Q: The target is the HK97 gp10 family phage protein from Paraburkholderia: MERAVAELDVAYAAAMETGAILVTAEAKAEFGHYQREDMGPLTPWAELKDETKQEHIQAIVDGEAADDAGPNTPLLVKGGLRDSVEHESDARQFIVGSESEIMVYQEEGTPEGIPPRPVLATAMYRHAENIVNIVGQAVEDTLAGKK

The starting minibinder is: RRNAPNMDLIDKGGRAYVQIIPPGADEIIALLKEILKKLENKLKNAKSKKEKKRAREEFERDIDDLEELVRKIREETLSQ

Predicted starting complex, target first:
């Protein structure tokens, strides 16, 4: 009895961790590439301003840029924002996000002129169906094992 | 966010997170507990082999019904 409920909790926890890993990996993979497709209602990423591209060039010249950064790689210069994406999970939820305030500015944009470039919402949107299927299948498999 | 299962952007003191809660998890776990408790009580109180068989058959039907509930929640979530 208690064992069967515990097994269902384990199935949920494993499914949540799998979903968190998928969303985290998707979010990290978005850095450096304009996100303009498969975003549903979310704002496609605006092109970098020329001033921003010059800042990228300067960082590259100074040897401070990530290996995969270039003049036209949105949200990717030194790689710190990408590296800050993390996750936590348990049997009842997962979260994916960043402690950096810069992520909020990019996600929502600012009145001062930063256009929205949703990273986390985009990653979630793209994997929502995968996560529902992973959770549902894990639960169905667990219940089938109890008959 | 029509296809997202219980997903929200969370501001945690100036931080950005997305959160996912599995649809119906608490209900599904609660129903399983009730099904198991019912089976346990019926087996404990059964006075014949026939009564034990009936209890096990009911348990299998209850699990089948719970599986169907899981499938319905999944289908409804995906169709949003």
């Amino acid at each position: 009895m208690e064992r069967a409920v515990a097994e269902l909790d384990v199935a949920y926890a494993a499914a949540m961790e799998t979903g968190a890993i998928l969303v985290t990996a998707e979010a990290k993979a978005e850095f450096g590439h304009y996100q303009r497709e498969d975003m549903g209602p979310l704002t496609p990423w605006a092109e970098l301003k020329d001033e921003t591209k010059q800042e990228h060039i300067q960082a590259i010249v100074d040897g401070e840029a990530a290996d995969d950064a270039g003049p036209n790689t949105p949200l990717l210069v030194k790689g710190g924002l990408r590296d800050s994406v993390e996750h936590e999970s348990d049997a009842r939820q997962f979260i994916v996000g960043s402690e950096s305030e810069i992520m909020v500015y990019q996600e929502e944009g600012t009145p001062e002129g930063i256009p929205p470039r949703p990273v986390l919402a985009t990653a979630m949107y793209r994997h929502a169906e995968n996560i529902v299927n992973i959770v549902g299948q894990a639960v169905e498999d667990t219940l089938a094992g109890k008959k | 966010r029509r296809n997202a299962p219980n997903m929200d952007l969370i501001d945690k003191g100036g931080r950005a997170y997305v959160q996912i809660i599995p649809p119906g998890a608490d209900e599904i776990i609660a129903l399983l507990k009730e099904i198991l408790k019912k089976l346990e009580n019926k087996l404990k109180n059964a006075k014949s082999k026939k009564e034990k068989k009936r209890a096990r058959e009911e348990f299998e039907r209850d699990i089948d019904d719970l599986e169907e509930l899981v499938r319905k929640i999944r289908e409804e979530t995906l169709s949003q």

A: The complexes of binder and target are computed models, so every binding outcome is a prediction rather than a measurement.

Q: The first round makes L36I in the binder's first helix, where leucine rests against target M1 and A4. What happens?

A: The calculation has no real preference, so the starting design remains the parent, the one that mutations are made on. Isoleucine keeps M1 and loses A4, while binder E40 gains a hydrogen bond to the backbone of target M1.

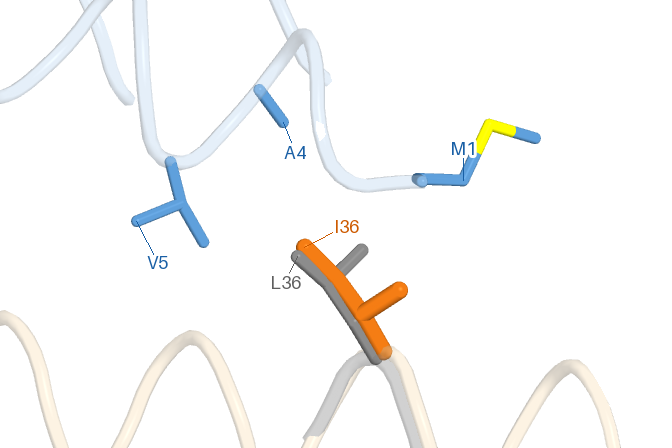
L36I is shown near target M1, A4 and V5, with the old side chain gray, the new one orange and target residues blue. Here and below, any dashes link polar atoms that lie close in one sampled model; some don't hold up in repeat predictions, and the text doesn't count them.

Q: Binder V70, in the second helix, sits against target V139 and E140. How does V70L fare?

A: It is disfavored by the calculation and dropped. Leucine touches the same residues, so the contacts alone don't explain the result. Space may be tight here.

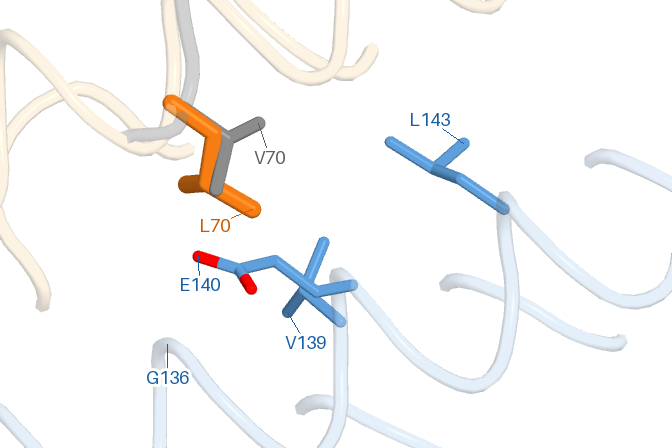
V70L is shown with target G136, V139, E140 and L143.

Q: What about L9F, in the binder's second strand, where leucine lies along target E107 and E108?

A: It comes out about level with the parent, which stays. Phenylalanine contacts E107 but no longer E108, and the ring brings no evident benefit.

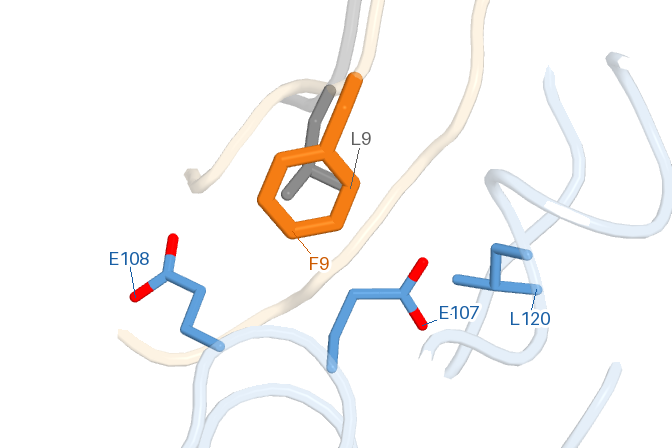
L9F appears beside target E107, E108 and L120.

Q: In the second helix, binder I63 meets target L143 and K147. What does I63S do?

A: The calculation disfavors it, so isoleucine stays. Serine makes no steady target contact, and binder E67 loses its hydrogen bond to the backbone of target A144. A small polar group probably cannot cover L143 and the hydrocarbon stem of K147.

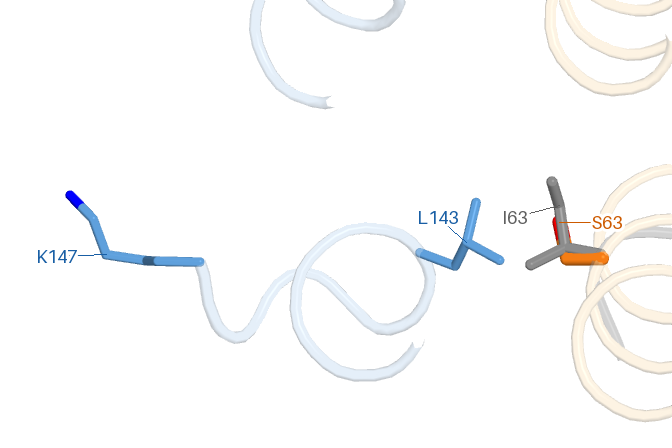
I63S is drawn with target L143 and K147.

Q: Binder I20, in the third strand, forms a backbone hydrogen bond with target F94 and packs against F94 and M124. How does I20Y turn out?

A: It is strongly favored by the calculation and becomes the parent. Tyrosine keeps the backbone bond and the packing with F94, gives up M124, and reaches target M16 and I131. The larger ring likely fills a hydrophobic space between the target's strand and helices more fully. The gain comes even though binder D11 now lies near the like charge of target E108.

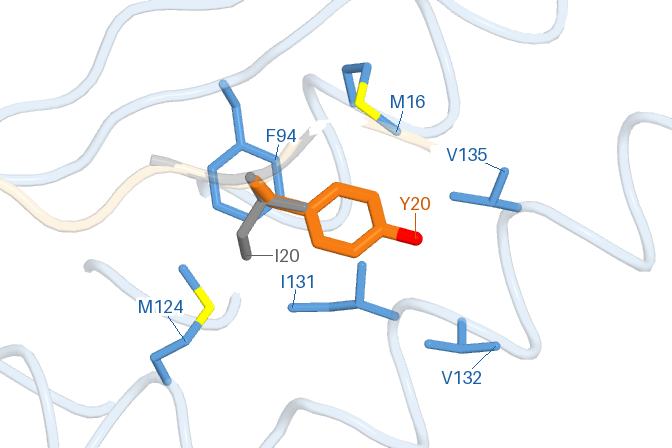
I20Y is shown among target M16, F94, M124 and I131.

Q: On that parent, the next round makes N3I in the first strand, where asparagine only grazes target A121. What is the result?

A: The calculation favors it, and the parent now carries N3I/I20Y. Isoleucine packs against target A121, M124 and Y125, a largely nonpolar helix surface that probably suits it better than a polar amide.

Elsewhere, binder D11 comes to rest on target E108, and binder R74 gains a hydrogen bond to target Q137. Binder E67 trades its hydrogen bond to target A144 for a packing contact.

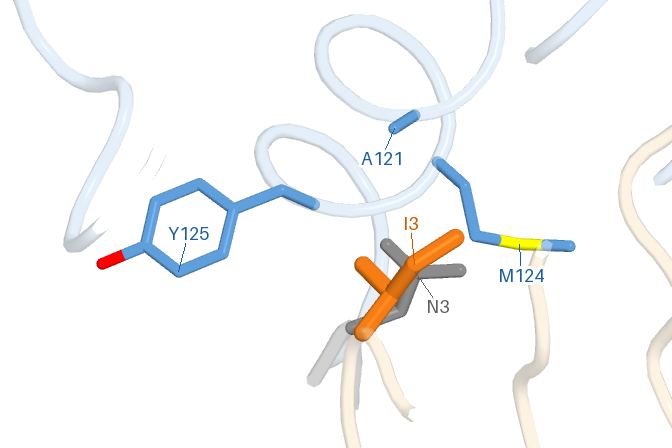
N3I appears with target A121, M124 and Y125.

Q: Binder L36 still contacts target M1 and A4. What comes of L36V?

A: It is neither favored nor disfavored, and leucine stays. Like isoleucine, valine retains only M1, which suggests that the A4 contact contributes little.

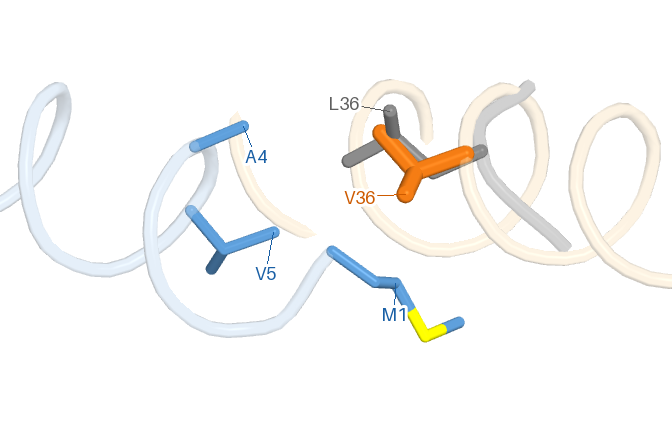
L36V is drawn beside target M1, A4 and V5.

Q: Binder F59, in the second helix, makes only glancing contact with target K146 and K147. And with F59Y?

A: The prediction is essentially unchanged, so the parent stands. Tyrosine packs against K146 and hydrogen bonds to its backbone. That bond may do little more than replace one to water.

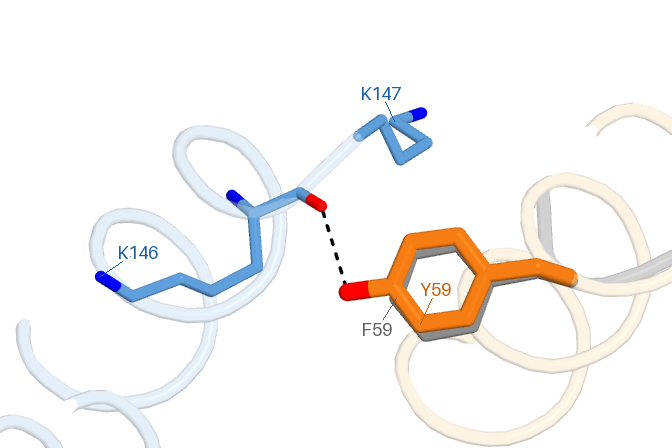
F59Y is shown near target K146 and K147.

Q: K33E reverses a charge in the binder's first helix, where lysine leans on target V5. How is it rated?

A: The calculation is indifferent, and the mutation is not kept. Glutamate also touches V5. Both side chains can offer a hydrocarbon stem to valine, so the charge at the tip seems unimportant.

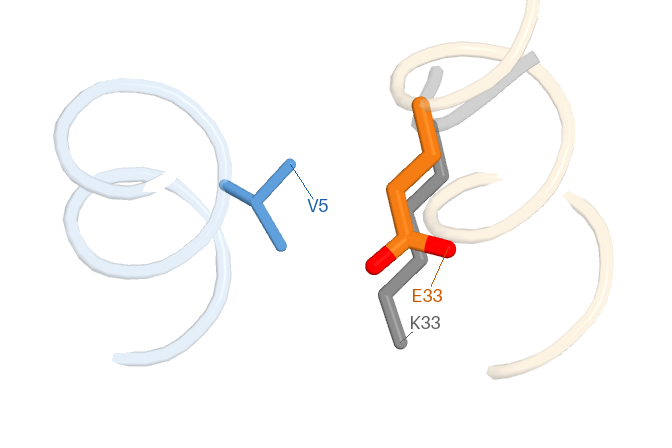
K33E appears next to target V5.

Q: In the same helix, binder L32 contacts target V5, L8 and L143. What happens with L32Y?

A: It roughly ties with the parent, so leucine remains. Tyrosine keeps L8 and L143, loses V5, and adds packing with target K146 and a hydrogen bond to target E7. Binder L36 picks up V5, binder F59 settles against K146, and binder E67 returns from packing to hydrogen bonding with target A144. These gains and losses may cancel.

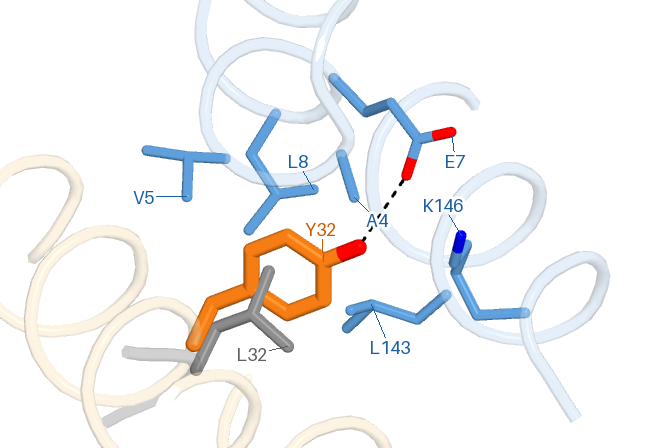
L32Y is shown among target V5, E7, L8, L143 and K146.

Q: What if L36Y puts a ring where the binder's leucine meets target M1 and A4?

A: The calculation again leans neither way, and the parent is retained. Tyrosine keeps both contacts, while binder D11 stops packing against target E108. With isoleucine, valine and tyrosine all comparable to leucine, this position looks tolerant of size and shape.

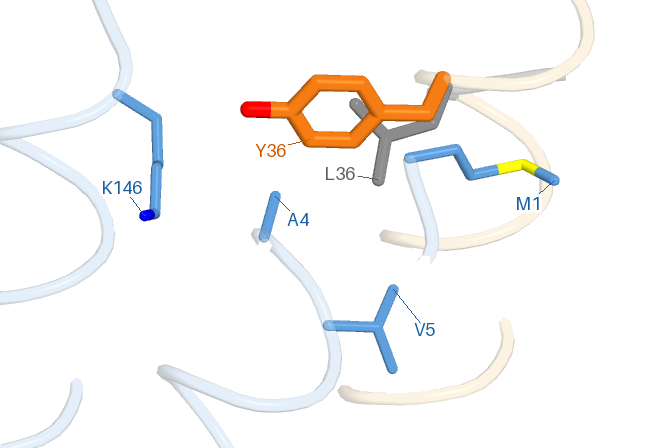
L36Y is drawn with target M1, A4, V5 and K146.

Q: And V70Y, replacing the binder valine that rests on target V139 and E140?

A: This mutation is disfavored and set aside. Tyrosine keeps both contacts and adds target G136, but binder L32 and I63 both lose target L143. Binder E67 also shifts from packing to hydrogen bonding with target A144. Since leucine is disfavored too, the likely explanation is that the helices lie too close here for a larger side chain.

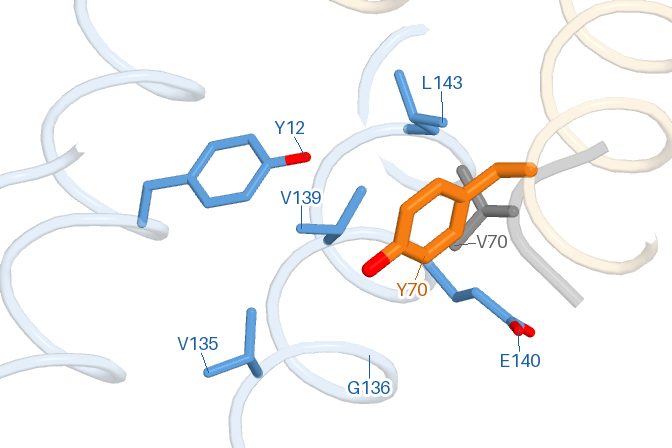
V70Y appears with target G136, V139, E140 and L143.

Q: In the parent's second strand, M7 touches target M124, A128 and I131. How does M7I compare?

A: The calculation disfavors it, so methionine stays. Isoleucine holds only M124. Binder I3 also loses target M124 and Y125, and binder D11 no longer packs against target E108. Methionine's long, flexible chain probably reaches where a shorter, branched one cannot, and may help seat the neighboring strand.

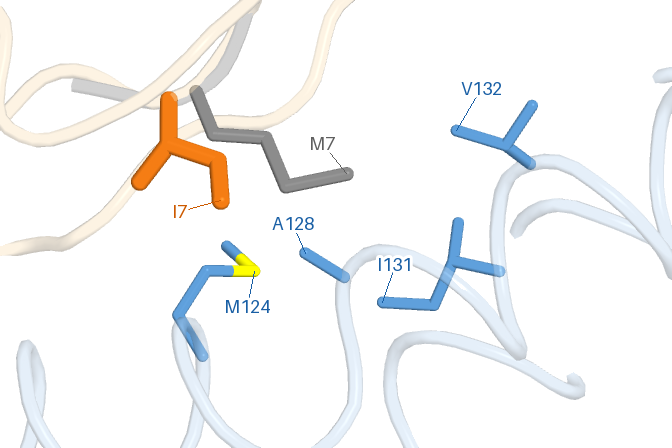
M7I is shown against target M124, A128, I131 and V132.

Q: Binder G14 is in a loop that just brushes target S100, E101 and V104. What follows from G14L?

A: It is disfavored by the calculation, and glycine is kept. Leucine contacts target G97 and S98, binder R15 gains a backbone hydrogen bond with S98, and binder L9 picks up target E88 and I95. Meanwhile, binder I3 loses target A121, M124 and Y125. The binder's strands appear to shift, perhaps because the loop needs glycine's small size or backbone freedom.

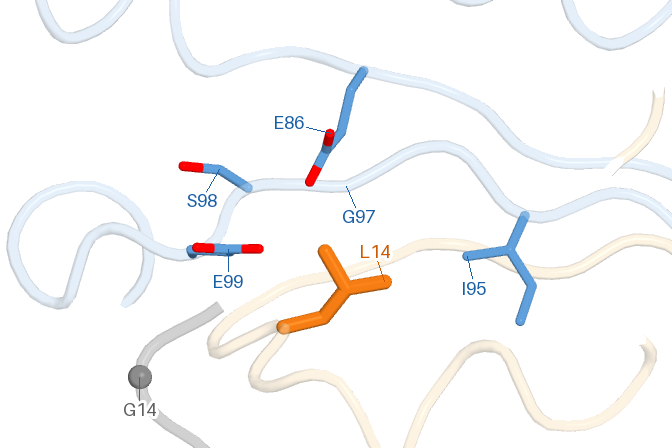
G14L is shown near target I95, G97 and S98, with the old binder overlaid on the new pose.

Q: Binder R15, in the third strand, lies against target E99. What does R15I change?

A: Very little in the calculation, so arginine stays. Isoleucine touches E99 as well, suggesting that this contact does not depend on a positive charge.

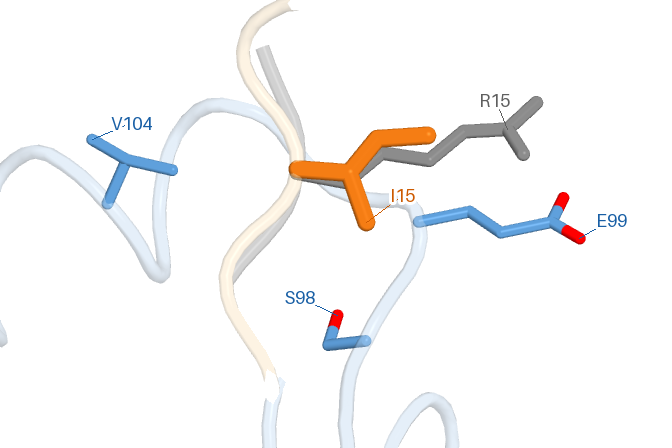
R15I is drawn beside target S98, E99 and V104.

Q: Binder D11, in the second strand, touches target E108, placing two negative charges close together. How does D11I do?

A: It is about even with the parent and is not carried forward. Isoleucine removes the charge pairing and packs against target V104 and E108. The contacts don't explain why this fails to help, though water may already soften the repulsion.

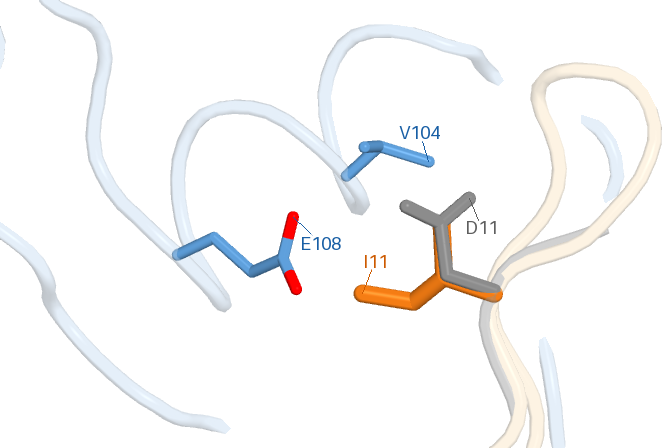
D11I appears with target V104 and E108.

Q: Which design comes out best overall?

A: The N3I/I20Y variant, which the calculation strongly favors over the start and whose interface is modeled with confidence: RRIAPNMDLIDKGGRAYVQYIPPGADEIIALLKEILKKLENKLKNAKSKKEKKRAREEFERDIDDLEELVRKIREETLSQ

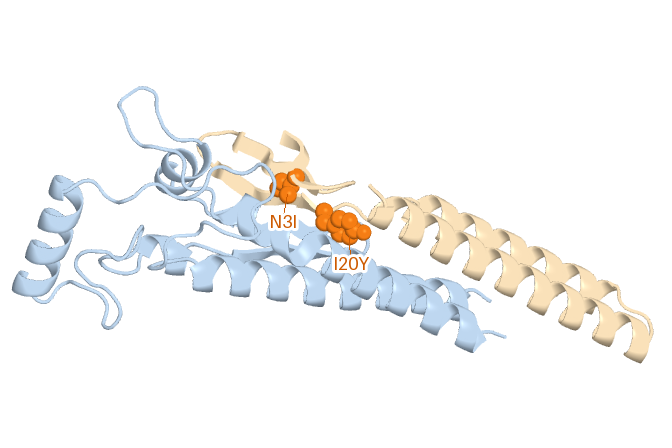
The whole final complex shows the target in pale blue and the binder in pale orange, with the N3I/I20Y side chains as orange spheres.

Q: What does this target want from a binder?

A: The predictions favor a strand that pairs with the target's own, supported by hydrophobic packing. Binder A16, V18 and Y20 make backbone hydrogen bonds to target S98, V96 and F94. Around that pairing, the preferred binder side chains are a large aromatic tyrosine at 20, a nonpolar isoleucine at 3 and a long, flexible methionine at 7.

On the binder's helices, the predictions favor a hydrophobic isoleucine at 63 against target L143 and a compact valine at 70. The model also has salt bridges from binder D26 to target R92, binder D64 and E67 to target K147, and binder R71 and R74 to target E140, though no round tests them directly.

The substitutions at binder positions 9, 11, 15, 32, 33, 36 and 59 make little predicted difference, even when they add a hydrogen bond. What the predictions argue against is extra bulk at 70, a small polar residue at 63, a shorter branched one at 7, and a bulky replacement for the loop glycine at 14.